Substitutions in a nanobody designed against a bacterial KTSC domain

The target is a bacterial KTSC domain-containing protein: MEKYLNKSGNSGVEAYDIGLDYIKVKFKTSSLIYVYTYKIPGVREVNLMKGLAQQGLGLSTYISQHIKTNFERTE

The starting nanobody, numbered sequentially rather than by an antibody scheme, is: EVQLVESGGGLVQPGGSLRLSCAASGRTSNAIQIGWYRQAPGKGRELVAGIVPRTGRTGYADSVKGRFTISRDNAKNTLYLQMNSLRPEDTAVYYCAFLLLTSDGGSTEAYEYWGQGTLVTVSS

A model of the two together, with the target as the first chain:
Amino acid sequence: MEKYLNKSGNSGVEAYDIGLDYIKVKFKTSSLIYVYTYKIPGVREVNLMKGLAQQGLGLSTYISQHIKTNFERTE
Amino acid sequence: EVQLVESGGGLVQPGGSLRLSCAASGRTSNAIQIGWYRQAPGKGRELVAGIVPRTGRTGYADSVKGRFTISRDNAKNTLYLQMNSLRPEDTAVYYCAFLLLTSDGGSTEAYEYWGQGTLVTVSS
Repeated sequence: MEKYLNKSGNSGVEAYDIGLDYIKVKFKTSSLIYVYTYKIPGVREVNLMKGLAQQGLGLSTYISQHIKTNFERTE
Repeated sequence: EVQLVESGGGLVQPGGSLRLSCAASGRTSNAIQIGWYRQAPGKGRELVAGIVPRTGRTGYADSVKGRFTISRDNAKNTLYLQMNSLRPEDTAVYYCAFLLLTSDGGSTEAYEYWGQGTLVTVSS
């Protein structure tokens, strides 16, 4: 997984992994890896998450405000 | 800003091979994901193969794994799809797509740019 740049300094996201039809997110406070896919929550949401993750700003806020618990699975 | 032109499609017999090209113009250094999709008659568009430029990871749909190979020539700004052992069910219009990160004033967006498509027909 790649380390999240955390440009804000206060994000709860630790790391992420971008795949073809998914993004995986690791949070600082959890041992689980959350898997967001083109199926759940969907293509538009996952593509935006990929962009925010790679930029290092806004990913945690987007998840908390728009995605919430709408992930396909945890690992 | 980004324009994509696919080529290399055509009519081929089952078991044959084709190599698709996607020539990109414009700046693609900020691409999050680049890849190939296809749409068979009467069906939705599906992801076939892709590359994540930041990590170099490649991936394939299960239906093409072992038969198709995606590659990129950065010097020519061109994406390729080598299709081997073609089957009638591979008949589709093939599209290349680039997912780019862009910033517009204070908002970061991920936009997909698509080519016009190139037709691949696999038939006896």

All structures and outcomes here are computational predictions, not laboratory measurements.

In the first trial, swap the binder's Ile32 to Lys and it ends up a far weaker binder in the prediction. This CDR1 isoleucine rests against the target's Lys50 and Gln54, and the variant has no reliable pose. A positive charge beside the target's lysine is plausibly unwelcome.

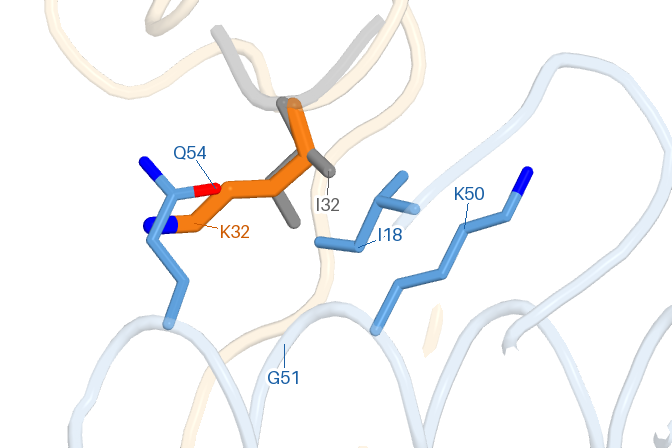
Ile32 to Lys, overlaid on the earlier pose near target Lys50 and Gln54, with the old side chain gray, the new one orange and target residues blue. The close-ups each come from a single predicted structure, whose polar contacts are dashed; a bond that most other predictions lack is treated as absent in the text.

With Ile32 to Tyr in place, the binder is predicted to fall far short of the working design, still the starting sequence. Again no convincing complex emerges. Tyrosine is uncharged, so repulsion cannot be the whole story, and the site may need a compact, nonpolar side chain.

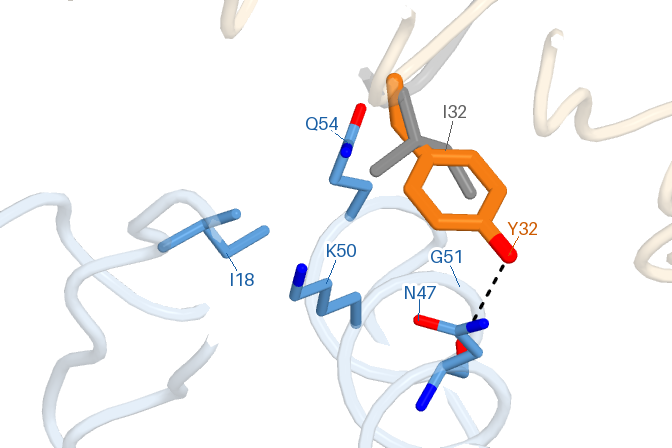
Ile32 to Tyr, with target Ile18, Lys50 and Gln54.

After Thr55 to Ser in CDR2 and Leu99 to His in CDR3, the binder shows a large loss in predicted affinity. The threonine only grazes the target's Glu2, while the leucine packs against its Asn47. Losing that packing could be costly, but the variant cannot be placed with confidence and the two effects cannot be separated.

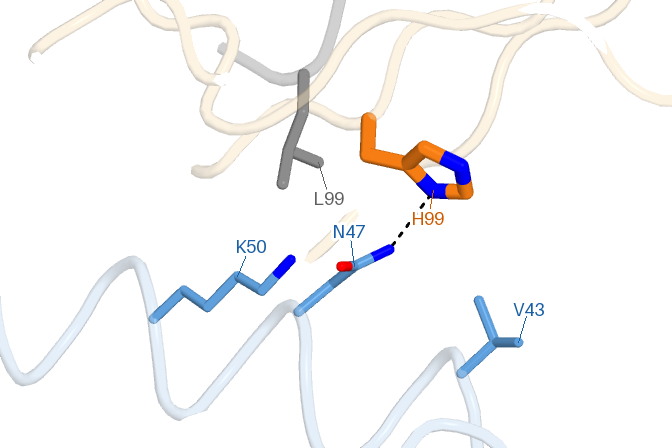
Leu99 to His, with target Val43, Asn47 and Lys50.

The variant combining Arg54 to Tyr and Gly59 to Trp, both in CDR2, is computed to be a much worse binder, with no dependable pose. The arginine lies against the target's Glu2 and Gln54 and forms a salt bridge with the glutamate, which tyrosine cannot do. Tryptophan also adds bulk where glycine just brushes target Leu20. Either could be responsible.

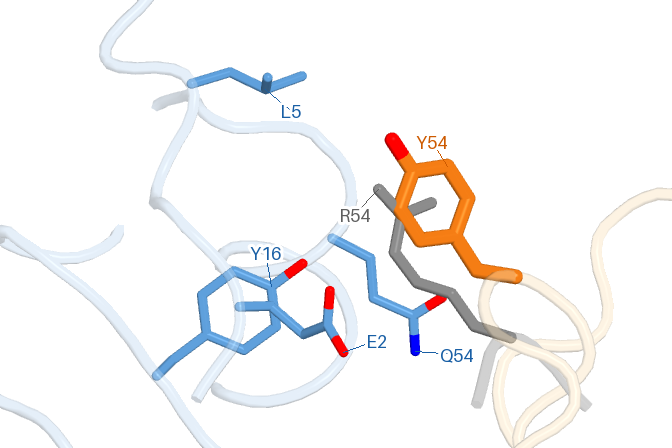
Arg54 to Tyr, with target Glu2, Tyr16 and Gln54.

With Ala110 to Asn in CDR3, predicted engagement with the target stays about steady. Alanine only skims the target's Asn47 and Leu48. The new amide hydrogen bonds to the backbone of Asn47, and binder Glu112 also bonds to that residue. Such bonds may merely replace those made with water, and the substitution is not kept.

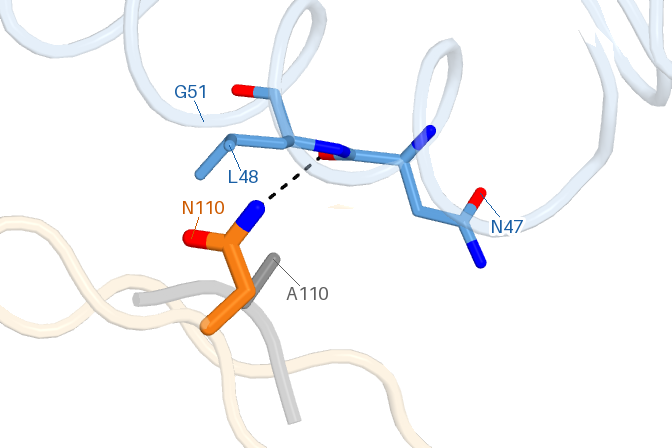
Ala110 to Asn, with target Asn47, Leu48 and Gly51.

Swap Gln33 to Arg in CDR1 and Arg57 to Ser in CDR2, and the modelled binder ends up far weaker, its pose uncertain. The glutamine packs on the target's Leu20 and hydrogen bonds to its backbone and to Lys50. The arginine makes a salt bridge with target Asp17 and a hydrogen bond to Tyr22. The pair thus disturbs two polar anchors at once.

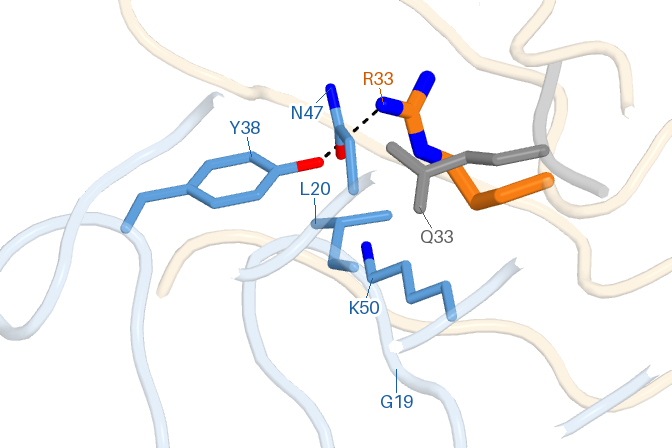
Gln33 to Arg, with target Leu20, Tyr38 and Lys50.

With Ile51 to Tyr and Val52 to Ser in CDR2, the binder is expected to underperform the working design badly. The isoleucine hardly meets target Leu20, whereas the valine packs against target Ile18. Serine may weaken that hydrophobic contact, or tyrosine may distort the loop, but without a trustworthy pose we cannot tell.

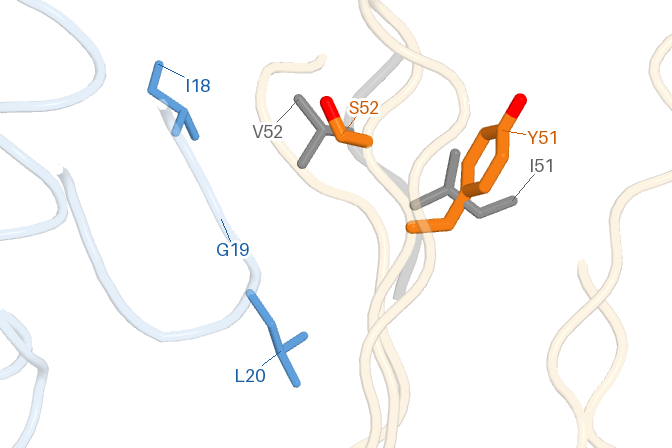
Ile51 to Tyr and Val52 to Ser, with target Ile18, Gly19 and Leu20.

After Gln33 to Arg alone, the binder shows a clear loss in predicted affinity. Arginine still packs on target Leu20 and finds a hydrogen bond to Tyr38, while the binder's framework Leu47 gains contact with target Asp21. But glutamine's bonds to the Leu20 backbone and Lys50 are gone, and a positive charge now sits near that lysine. A neutral amide that both donates and accepts seems better suited.

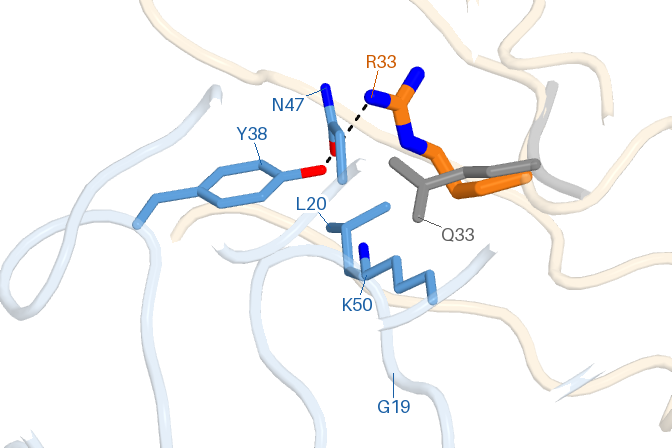
Gln33 to Arg, with target Gly19, Leu20, Tyr38 and Lys50.

The Gly59 to Arg variant is predicted to be about as good a binder as the working design. Unlike glycine, arginine packs on target Leu20 and forms a salt bridge with Asp21. Binder Ile32, Gln33 and Val52 also gain contacts with target Ile18, Tyr38 and Gly19, respectively. The contacts do not explain why this brings no gain, and glycine stays.

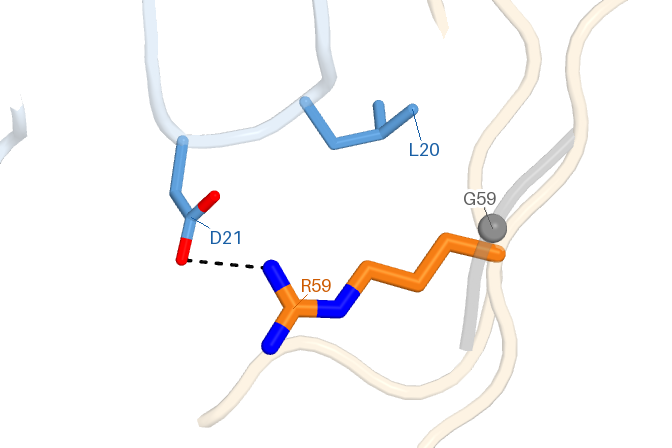
Gly59 to Arg, with target Leu20 and Asp21.

With Gly50 to Ile in CDR2 and Ala110 to Phe, predicted engagement fades sharply and no reliable pose remains. Both original residues are small and touch the target lightly, the glycine at Leu20 and the alanine at Asn47 and Leu48. One or both replacements may be too large.

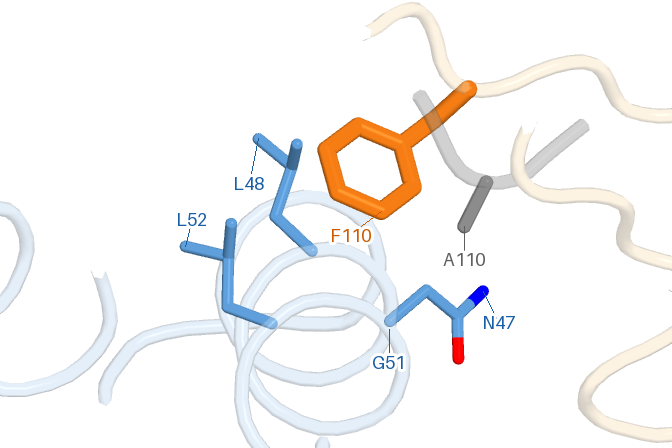
Ala110 to Phe, with target Asn47, Leu48 and Leu52.

Swap Arg57 to Ala and the binder ends up weaker in the model. Alanine makes no steady contact, giving up the salt bridge to target Asp17 and the hydrogen bond to Tyr22. Binder Glu112 bonds to target Asn47 but evidently does not compensate. Position 57 seems to need both reach and positive charge.

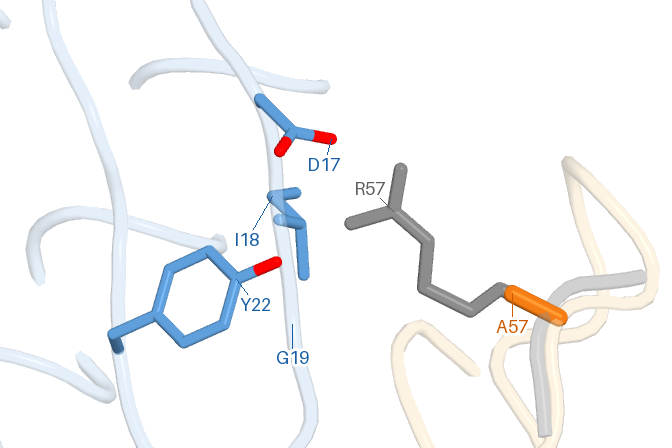
Arg57 to Ala, with target Asp17 and Tyr22.

With Gly50 to Glu in place, the binder is predicted to trail the working design by a wide margin, and its placement is uncertain. A carboxylate would probably be crowded against target Leu20, near the acidic Asp21. Together with the earlier isoleucine variant, this suggests little room here.

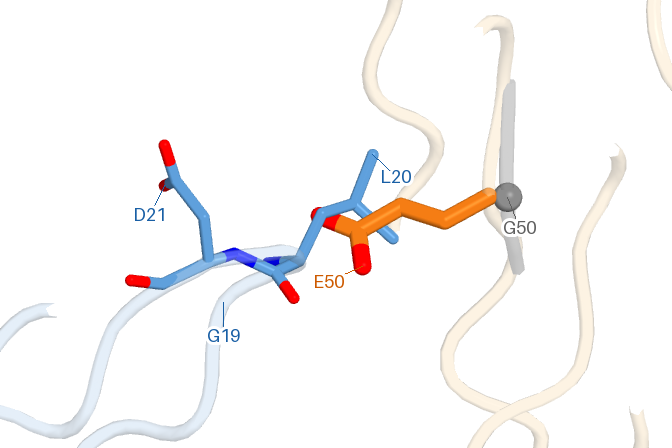
Gly50 to Glu, overlaid on the earlier pose near target Gly19, Leu20 and Asp21.

After Gly59 to Val, the binder shows a steep drop in computed affinity and has no credible pose beside target Leu20. Since arginine is tolerated, size alone is not the explanation. Valine branches close to the backbone and may crowd a space that a flexible chain can thread through.

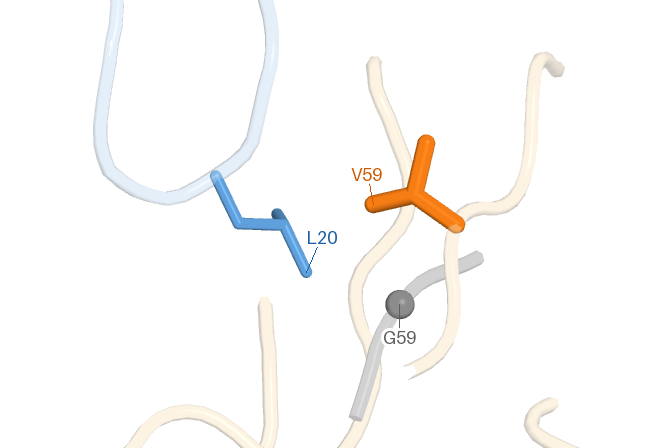
Gly59 to Val, with target Leu20.

The Ile32 to Gln variant is a far worse binder in the prediction, again without a settled pose. Glutamine is neutral and similar in size, so its polarity or shape is the likely problem. All three replacements suggest that the target's Lys50 and Gln54 prefer an aliphatic partner against their carbon chains.

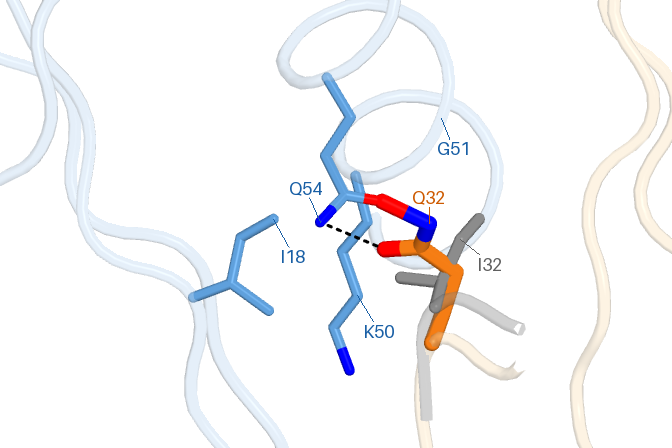
Ile32 to Gln, with target Ile18, Lys50 and Gln54.

With Ser103 to Thr and Ala110 to Val in CDR3, predicted engagement strengthens. Valine packs on target Asn47 and Leu48, which alanine only skims. Threonine brushes target Gln55, where serine has no steady contact, and binder Glu112 bonds to target Asn47. A snugger fit against the helix is a plausible reason, though neither substitution is tested alone. Both enter the working design.

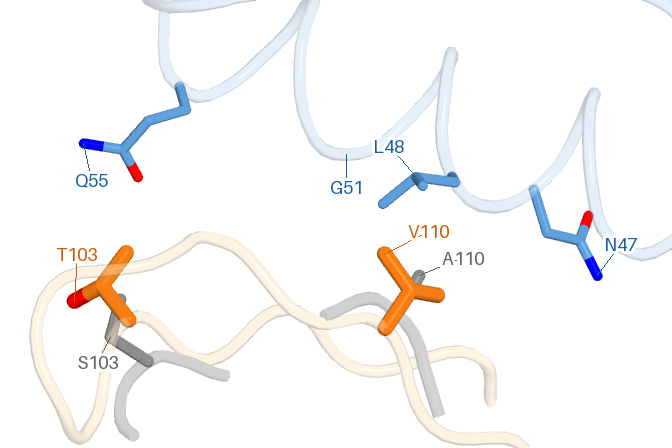
Ser103 to Thr and Ala110 to Val, with target Asn47, Leu48 and Gln55.

Swap Glu109 to Ser in CDR3 and the binder ends up stronger still in the prediction. The glutamate has no lasting contact, serine just reaches target Leu48, and the bond from binder Glu112 to target Asn47 disappears. These contacts hardly explain the gain, though removing a charge near leucine may help. The serine is carried forward.

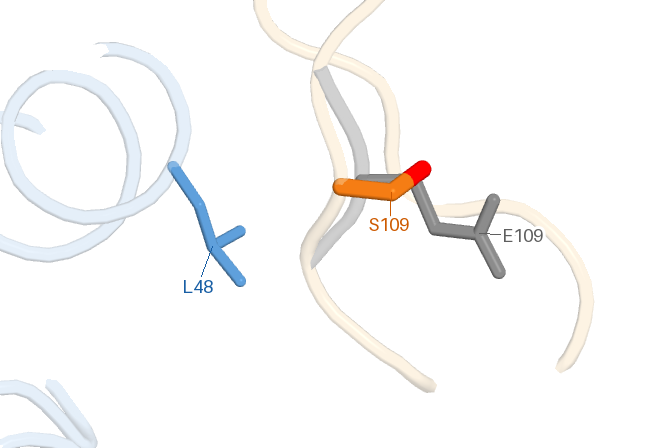
Glu109 to Ser, with target Leu48.

With Thr55 to Phe in place, the binder is expected to underperform the updated working design. Threonine grazes target Glu2, whereas the ring packs on Glu2, Tyr16 and Ile18. Binder Arg54, Arg57 and Glu112 add hydrogen bonds to target Tyr16, the Ile18 backbone and Asn47, respectively. The extra contacts leave the loss unexplained, and threonine stays.

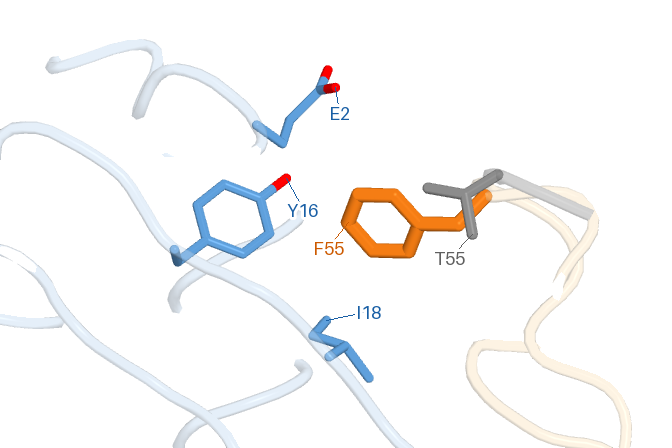
Thr55 to Phe, with target Glu2, Tyr16 and Ile18.

After Arg57 to Lys, the binder shows a gain in predicted affinity over the working design. Lysine keeps both the salt bridge to target Asp17 and the hydrogen bond to Tyr22, so the contacts do not reveal its advantage. Its smaller charged group may simply fit better. The substitution is kept.

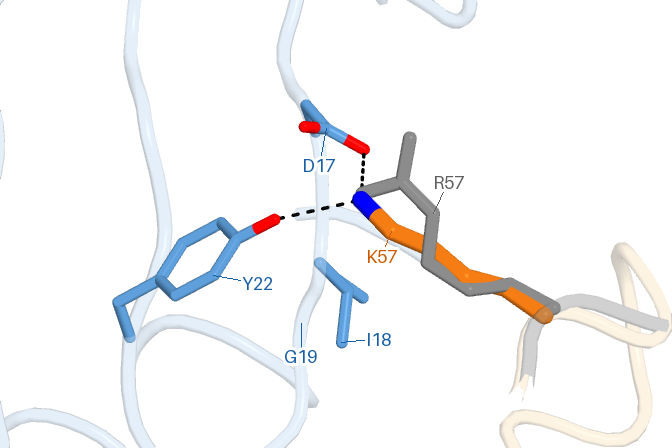
Arg57 to Lys, with target Asp17 and Tyr22.

The best design combines Arg57 to Lys, Ser103 to Thr, Glu109 to Ser and Ala110 to Val. It is predicted to bind far better than the starting nanobody, with a confidently modelled interface.

Its sequence is: EVQLVESGGGLVQPGGSLRLSCAASGRTSNAIQIGWYRQAPGKGRELVAGIVPRTGKTGYADSVKGRFTISRDNAKNTLYLQMNSLRPEDTAVYYCAFLLLTTDGGSTSVYEYWGQGTLVTVSS

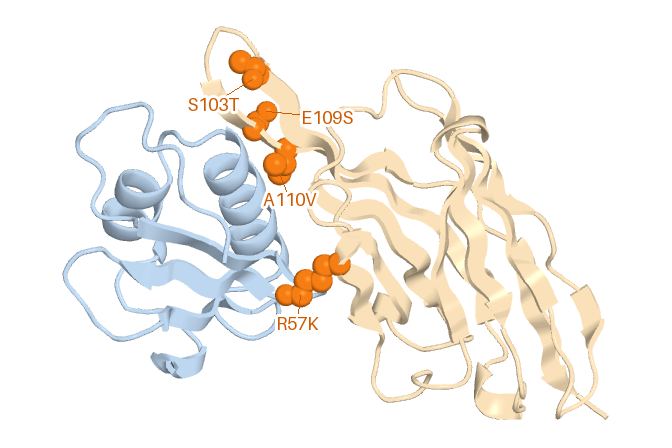
The final complex, with the target pale blue, the binder pale orange and side chains that differ from the start as orange spheres.

Against the target's helix, the predictions favor aliphatic packing: binder Ile32 on target Lys50, Gly51 and Gln54, Leu99 on Asn47, Leu101 on Gly51 and Gln55, and Val110 on Asn47 and Leu48, with binder Thr108 resting on target Leu52. On the neighboring strand and loops, binder Val52 covers target Ile18, and binder Leu47 meets target Leu20 and Tyr38.

The favored polar contacts are a neutral Gln33 linking the target's Leu20 backbone and Lys50, and a positive residue at binder position 57, preferably lysine, for target Asp17 and Tyr22. Binder Arg54 pairs with target Glu2, though its contribution is never isolated. The predictions also favor keeping binder Gly50 and choosing serine over glutamate at 109. They argue against polar or aromatic residues at binder position 32, arginine at 33, phenylalanine at 55 and valine at 59, and they give no reason to add contacts for their own sake.